# Editing an antibody Fv against a gene transfer agent family protein

The binder covers a mostly helical surface on a gene transfer agent family protein from Robiginitomaculum sp. Two stretches of the target chain form this patch, where methionine, isoleucine, alanine and phenylalanine lie alongside charged arginine and glutamate side chains.

Target sequence: MNGYQKGDVAIKIEGRNYRLRLTLGSLAEIEERLDVKGPLALAEKIRSFGAKNRSNSEALTLLECLMCVAGHKGDVSVPHMVRRAKPMDYMPAIATLFEETFS

Starting Fv: VH: EVHLLESGGNLVQPGGSLRLSCAASGFTSEFFIMSWVRQAPGKGLEWVSGVYLFFEYIDYADAVKGRFTITRDNSKNTLYLQMNSLRAEDTAIYYCAKQTLRKQITRTDSWGQGTLVTVSS VL: DIQMTQSPSSLSASVGDRVTITCQASQDSNESIAWYQQKPGKAPELRIYDTSKLHTGVPSRFSGSGSGTDFTFTISSLQPEDIATYYCQQSYFVLSTFGPGTKVDIK

Computed backbone of the complex, before any changes:
Amino acid sequence: MNGYQKGDVAIKIEGRNYRLRLTLGSLAEIEERLDVKGPLALAEKIRSFGAKNRSNSEALTLLECLMCVAGHKGDVSVPHMVRRAKPMDYMPAIATLFEETFS
Amino acid sequence: EVHLLESGGNLVQPGGSLRLSCAASGFTSEFFIMSWVRQAPGKGLEWVSGVYLFFEYIDYADAVKGRFTITRDNSKNTLYLQMNSLRAEDTAIYYCAKQTLRKQITRTDSWGQGTLVTVSS
Amino acid sequence: DIQMTQSPSSLSASVGDRVTITCQASQDSNESIAWYQQKPGKAPELRIYDTSKLHTGVPSRFSGSGSGTDFTFTISSLQPEDIATYYCQQSYFVLSTFGPGTKVDIK
Repeated sequence: MNGYQKGDVAIKIEGRNYRLRLTLGSLAEIEERLDVKGPLALAEKIRSFGAKNRSNSEALTLLECLMCVAGHKGDVSVPHMVRRAKPMDYMPAIATLFEETFS
Repeated sequence: EVHLLESGGNLVQPGGSLRLSCAASGFTSEFFIMSWVRQAPGKGLEWVSGVYLFFEYIDYADAVKGRFTITRDNSKNTLYLQMNSLRAEDTAIYYCAKQTLRKQITRTDSWGQGTLVTVSS
Repeated sequence: DIQMTQSPSSLSASVGDRVTITCQASQDSNESIAWYQQKPGKAPELRIYDTSKLHTGVPSRFSGSGSGTDFTFTISSLQPEDIATYYCQQSYFVLSTFGPGTKVDIK
């Protein structure tokens, strides 16, 4: 049921808990969804996510991808909750996942 | 060892502008926070602003929003604080600080020596 | 904005005394609390982070504890070199708030 794995990061969006996961095996899907090729292009895209203190559709696409990798694929609440997420709900978790993967 | 050196503190009149610099060295990644913390004479520490370098995610204390702006140079080894519409209450020593962020746990583990800004007629 | 209080605002103690400083944060946070020592004319220096973890090189006479909104910083046996002002800090990502400080002196 829970599906937790080592390296997962928890987030909360409007009181509901979700898991985020980044694996090296998932990068190809993320690159396709963000329309970038290779880890340098992905890193450059992600650098743009913090430019404003407001929602960014590409950042929310990444958020949804990371939720799906963590086992939330097919959870009907995910698309709705992603739209409601605020940057401070997920940016710290994305920072942690990428620091652990690329450091 | 991370090293931080602030510069640009000066005497300015109210309504004036000033740009502070923080020269930074010894970093091996951008997965950390740089921040500005100020201390008015005889007073405590007050957080002013911070940036998570990898995303360039920036926020400011309410007291300085709209007046202060963080920017970086092309080499990304110098952080700037552009201060506009300065007021007497902005008088302080301004510290540049590095905060390690690890698994969402933050600690400010490097500080510069500070640069003095005086806003007075 | 997040509000932080500290008690006491100042204290005097003898060498060897146990010194306790408290910090109270806003109620809606399980955020990281850190403690800093600042000597006159110097930048602050980290002593404790994540409520209870000693920063590298910090003597074991320093400790921290707490949960929820109430946090404690302790010097188990005050030494002359511990004369300073101590600040607590609550942080969440780039956001941060400092307590007003506690000045510690030797009698």

All structures and outcomes here are computed, not measured. Binder residues are marked HC (heavy chain) or LC (light chain), and unmarked residues belong to the target. Numbering is sequential along each chain.

## 1. HC F55L + LC F93L

HC F55L + LC F93L ranks far worse than the starting design. Originally, HC F55 in CDR-H2 lies against I46, M91, I94 and A95, while LC F93 in CDR-L3 covers M88, M91, P92 and A95. The variant cannot be placed reliably on the target. Leucine is hydrophobic but may not fill the space of one or both rings.

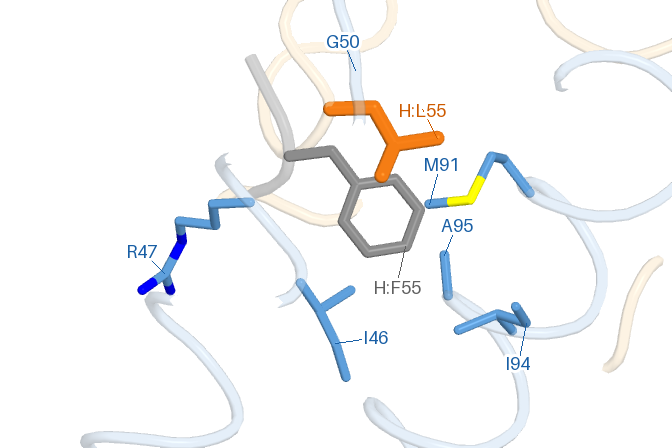
HC F55L near I46, M91, I94 and A95, with the old side chain gray, the new one orange and target residues blue. Here and below, any dashes link polar atoms that lie close in one sampled model; some don't hold up in repeat predictions, and the text doesn't count them.

## 2. HC F31K

The single edit HC F31K ranks far worse. The CDR-H1 phenylalanine rests on F98 and E99, and with lysine no dependable binding mode emerges. Although lysine could pair with E99, that apparently does not make up for the ring.

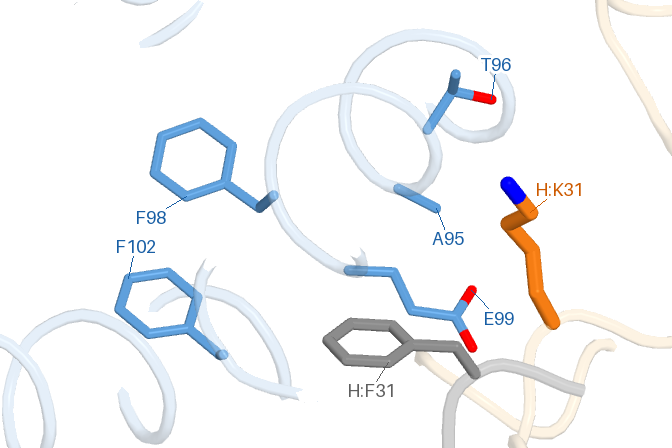
HC F31K beside F98, E99 and F102.

## 3. LC Y92R + LC F93L + LC L95I

With LC Y92R + LC F93L + LC L95I, the design ranks far worse. All three original CDR-L3 residues meet M88: LC Y92 hydrogen-bonds to its backbone, LC F93 packs against it and LC L95 grazes it. The new complex is too uncertain to show which edit does the damage.

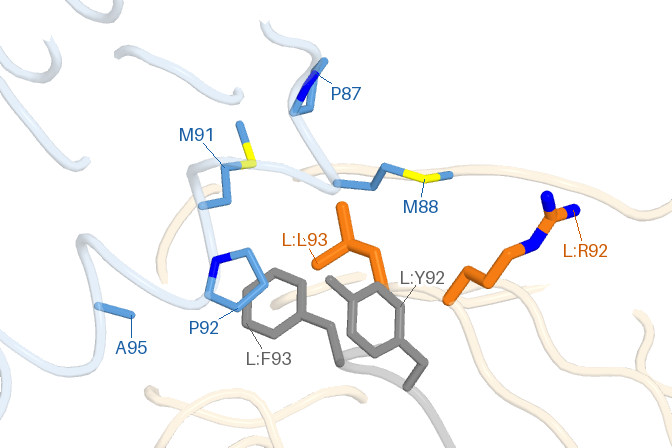
LC Y92R + LC F93L around M88, M91 and P92.

## 4. HC F31Y + HC F55V

HC F31Y + HC F55V ranks far worse, and its docking is unresolved. Tyrosine adds a hydroxyl to the ring that meets F98, while valine shortens the side chain spanning I46 and M91. Either could disturb nonpolar packing.

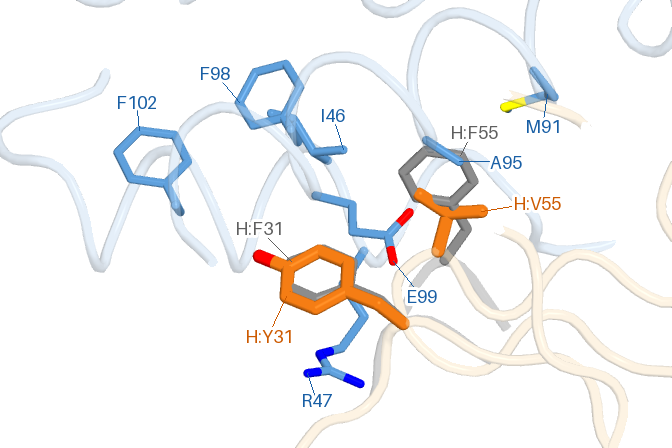
HC F31Y + HC F55V with I46, M91, F98 and E99.

## 5. HC F54L + HC F55V

The paired edits HC F54L + HC F55V rank far worse. HC F54 normally sits against A43, I46 and R47, so two adjacent CDR-H2 rings that contact I46 disappear together. Lost hydrophobic coverage is a plausible cause, though no reliable model of the variant confirms it.

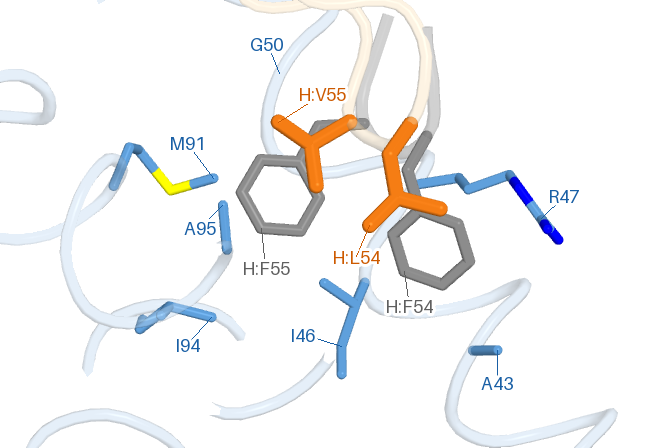
HC F54L + HC F55V near A43, I46, R47 and M91.

## 6. HC Y52N + HC E56Q + LC F93W

Combining HC Y52N + HC E56Q + LC F93W gives a far worse rank and no trustworthy placement. In CDR-H2, HC Y52 originally rests on A95, whereas HC E56 only skims R47, G50 and A51. Asparagine may leave a gap, or tryptophan may crowd the surface around P92.

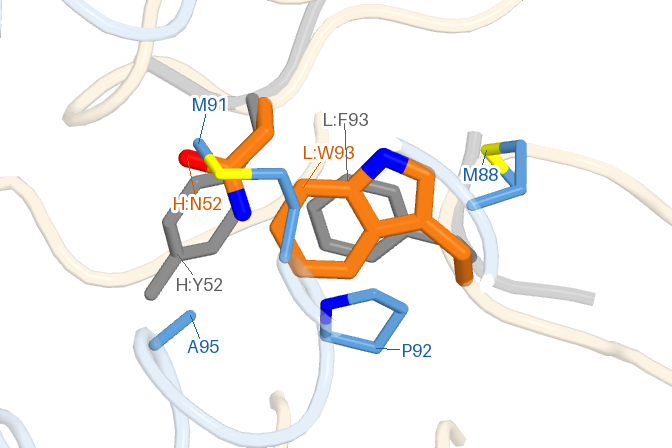
HC Y52N + LC F93W beside M88, M91, P92 and A95.

## 7. HC Q104G

HC Q104G ranks better and becomes the running best. The CDR-H3 glutamine brushes V9, A10, P92, A93 and T96, and glycine retains only a faint touch on T96. Nearby, HC L101 now packs against A95 and HC K103 gains a backbone hydrogen bond with E99. HC F54 trades packing on I46 and R47 for F98, and HC F55 loses its backbone bond to G50. Small, flexible glycine probably lets its neighbors settle closer to the helix.

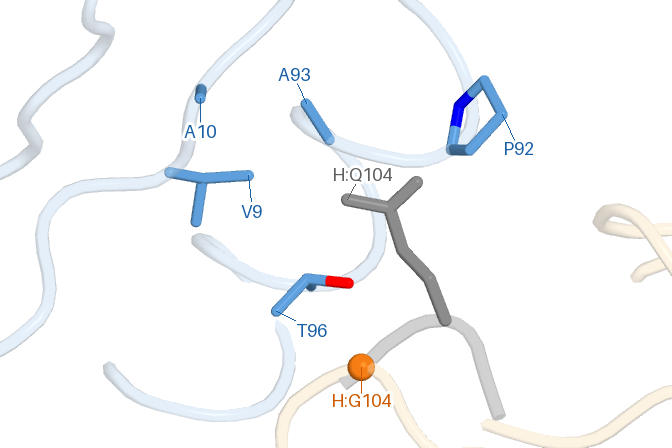
HC Q104G with V9, A10, P92, A93 and T96.

## 8. HC Y57W + HC L101R

Adding HC Y57W + HC L101R yields a better rank, and both edits carry forward. HC Y57 in CDR-H2 covers P87, M88 and M91. The larger tryptophan lies against I46, R47, M91 and I94 and hydrogen-bonds to the backbone of the first two.

In CDR-H3, arginine replaces leucine's A95 contact with an E99 salt bridge and hydrogen bonds to T96 and the P92 backbone. HC Y52 also gains a bond to E99, while HC F55 leaves M91 and I94 for R47. Either edit could account for the gain.

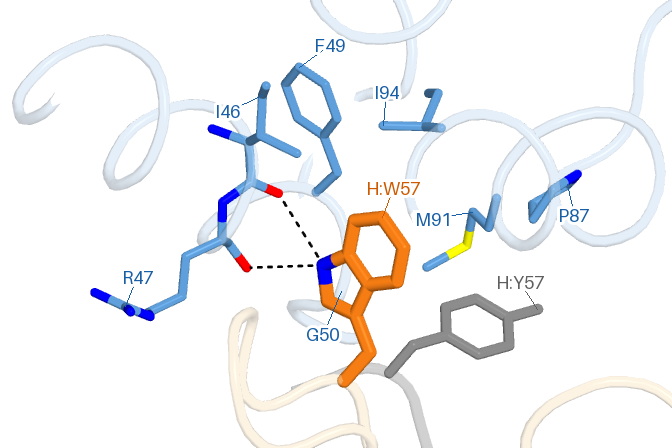
HC Y57W among I46, R47, P87, M91 and I94.

## 9. HC F31L + HC F54R

Against the new running best, HC F31L + HC F54R ranks far worse. HC F31 spans F98, E99, F102 and S103, but leucine reaches only E99. HC R54 exchanges a backbone hydrogen bond with R47 for bonds to the backbones of F98, E99 and F102. These apparently cannot offset the lost packing, which includes HC W57 on I94 and LC F93 on M91.

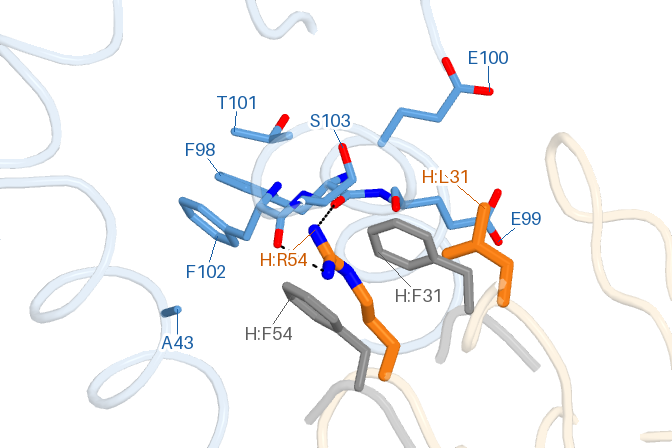
HC F31L + HC F54R near F98, E99, F102 and S103.

## 10. LC F93V

LC F93V alone ranks far worse. Phenylalanine bridges M91, P92 and A95, whereas valine keeps only P92. Heavy-chain contacts rearrange, and a new salt bridge from HC E56 to R47 does not rescue the variant. Valine seems too short to cover this nonpolar face of the helix.

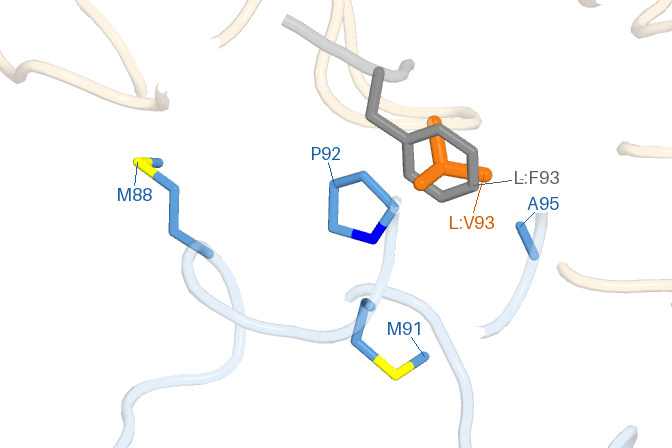
LC F93V against M88, M91, P92 and A95.

## 11. HC W57V + HC R101Y

HC W57V + HC R101Y ranks about level with the running best and is not kept. Valine contacts G50 and M91, and tyrosine rests on P92 without arginine's polar bonds. HC F55 spreads onto M91, I94 and A95, which may compensate. In this combination, the tryptophan and the salt bridge appear replaceable.

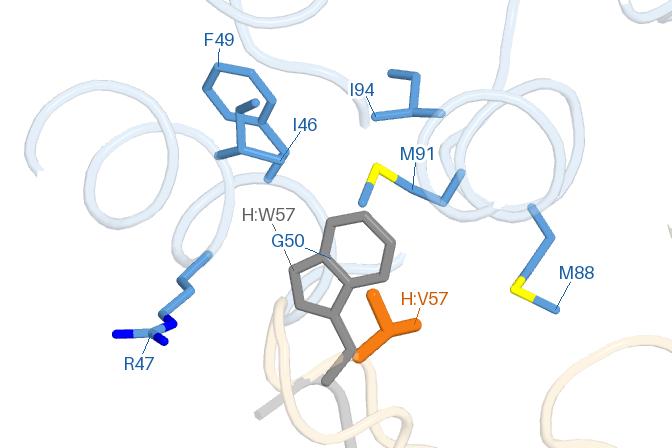
HC W57V near I46, G50, M91 and I94.

## 12. HC R101N + HC G104A + LC F93Y

The variant HC R101N + HC G104A + LC F93Y ranks far worse, with no clear bound arrangement. It removes the charge facing E99, adds a methyl group near T96 and puts a hydroxyl on the ring covering M91, P92 and A95. These effects cannot be separated.

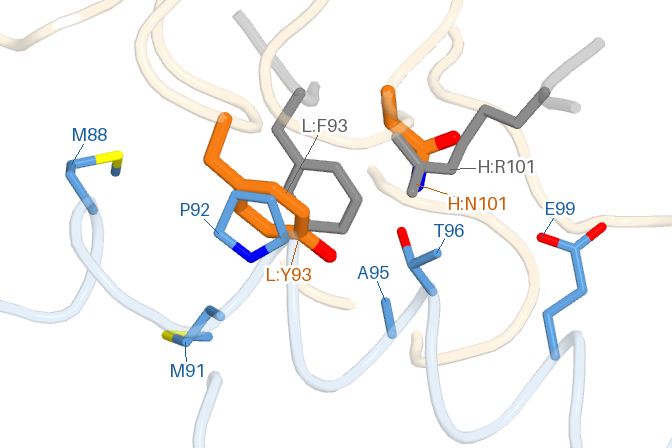
HC R101N + LC F93Y with M91, P92, T96 and E99.

## 13. HC S29N + HC E56D + HC R107F

HC S29N + HC E56D + HC R107F ranks better, so all three edits join the running best. HC positions 29 (CDR-H1) and 107 (CDR-H3) make no lasting target contact before or after. HC E56 packs against R47, which the shorter aspartate hardly reaches. The contacts do not explain the improvement.

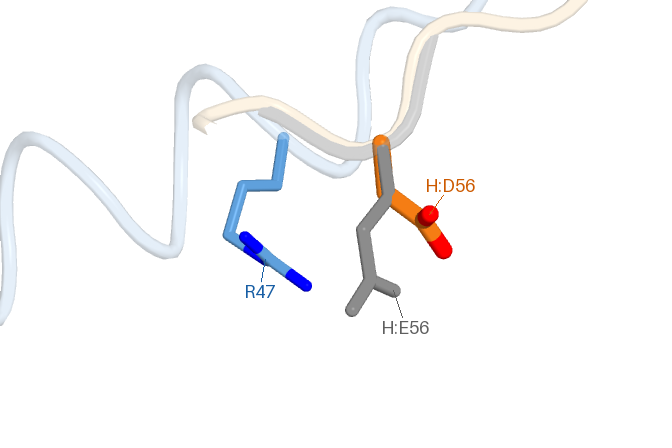
HC E56D beside R47.

## 14. HC R101P + LC F93I

With HC R101P + LC F93I, the rank is far worse and the binder shifts on the target. Proline forfeits arginine's salt bridge and hydrogen bonds, and HC Y52 also loses its E99 bond. Isoleucine keeps M91 and P92 but swaps A95 for A51. Both a constrained CDR-H3 backbone and the missing ring may contribute.

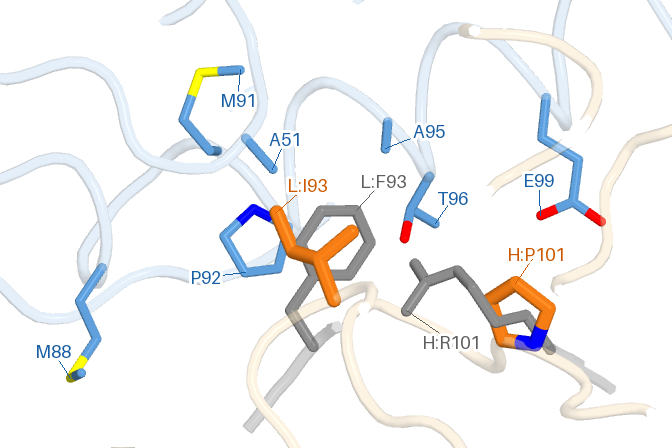
HC R101P + LC F93I around A51, P92, A95 and E99.

## 15. HC L53Q + HC W57F

HC L53Q + HC W57F ranks far worse. HC L53 in CDR-H2 has no persistent target contact, and glutamine merely grazes R47. HC F57 meets M88 and M91, giving up tryptophan's I46 and I94 packing and its hydrogen bond. Since valine is tolerated there in variant 11, size alone is an unlikely explanation, and HC L53Q may unsettle the loop.

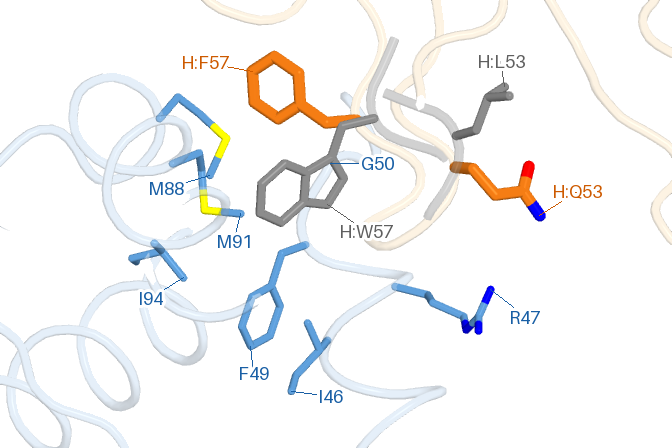
HC L53Q + HC W57F near I46, R47, M88 and M91.

## 16. HC Y52W + HC I58V + HC R101Y

Together, HC Y52W + HC I58V + HC R101Y rank far worse and leave the complex poorly defined. HC Y52 and HC R101 both bond to E99, while HC I58 only brushes A51. HC R101Y is tolerated in variant 11, so crowding by tryptophan near A95 is a possible, unproven cause.

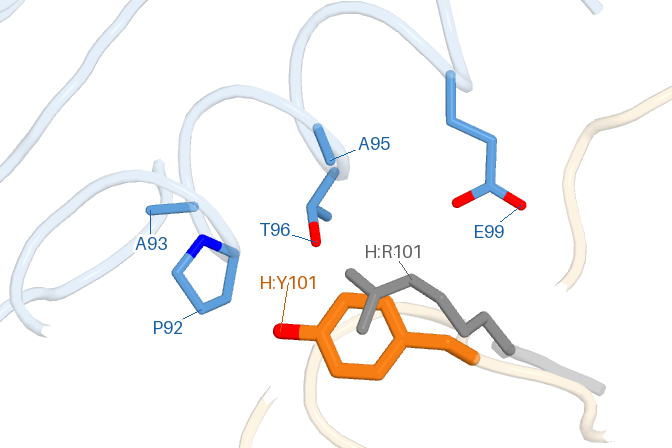
HC R101Y beside P92, A95, T96 and E99.

## The final design and what the target favors

Variant 13 is the overall best. It carries HC S29N + HC E56D + HC Y57W + HC L101R + HC Q104G + HC R107F and ranks far better than the start. Its interface is predicted with confidence, although framework residue HC R72 lies near the like-charged R47.

Final Fv: VH: EVHLLESGGNLVQPGGSLRLSCAASGFTNEFFIMSWVRQAPGKGLEWVSGVYLFFDWIDYADAVKGRFTITRDNSKNTLYLQMNSLRAEDTAIYYCAKQTRRKGITFTDSWGQGTLVTVSS VL: DIQMTQSPSSLSASVGDRVTITCQASQDSNESIAWYQQKPGKAPELRIYDTSKLHTGVPSRFSGSGSGTDFTFTISSLQPEDIATYYCQQSYFVLSTFGPGTKVDIK

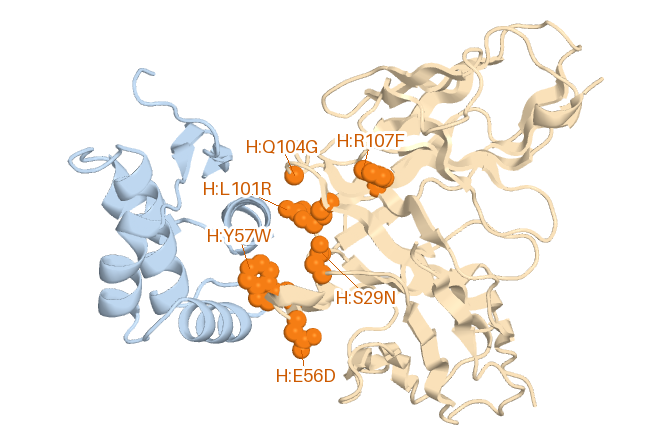
The final complex, with the target pale blue, the binder pale orange and side chains that differ from the start as orange spheres.

The predictions favor aromatic coverage of the nonpolar helical surface. Single edits support phenylalanine at HC 31, over F98 and F102, and at LC 93, over M91, P92 and A95. HC Y52, HC F54, HC F55 and LC Y92 extend that coverage, though they are tested only in combinations.

Glycine is favored over glutamine at HC 104. Tryptophan at HC 57, against I46 and I94, works well with arginine at HC 101, facing T96 and E99, although a valine and tyrosine pair ranks similarly. The main edits to avoid are those that replace the contacting phenylalanines: every such variant ranks far worse, even when it gains hydrogen bonds or a salt bridge.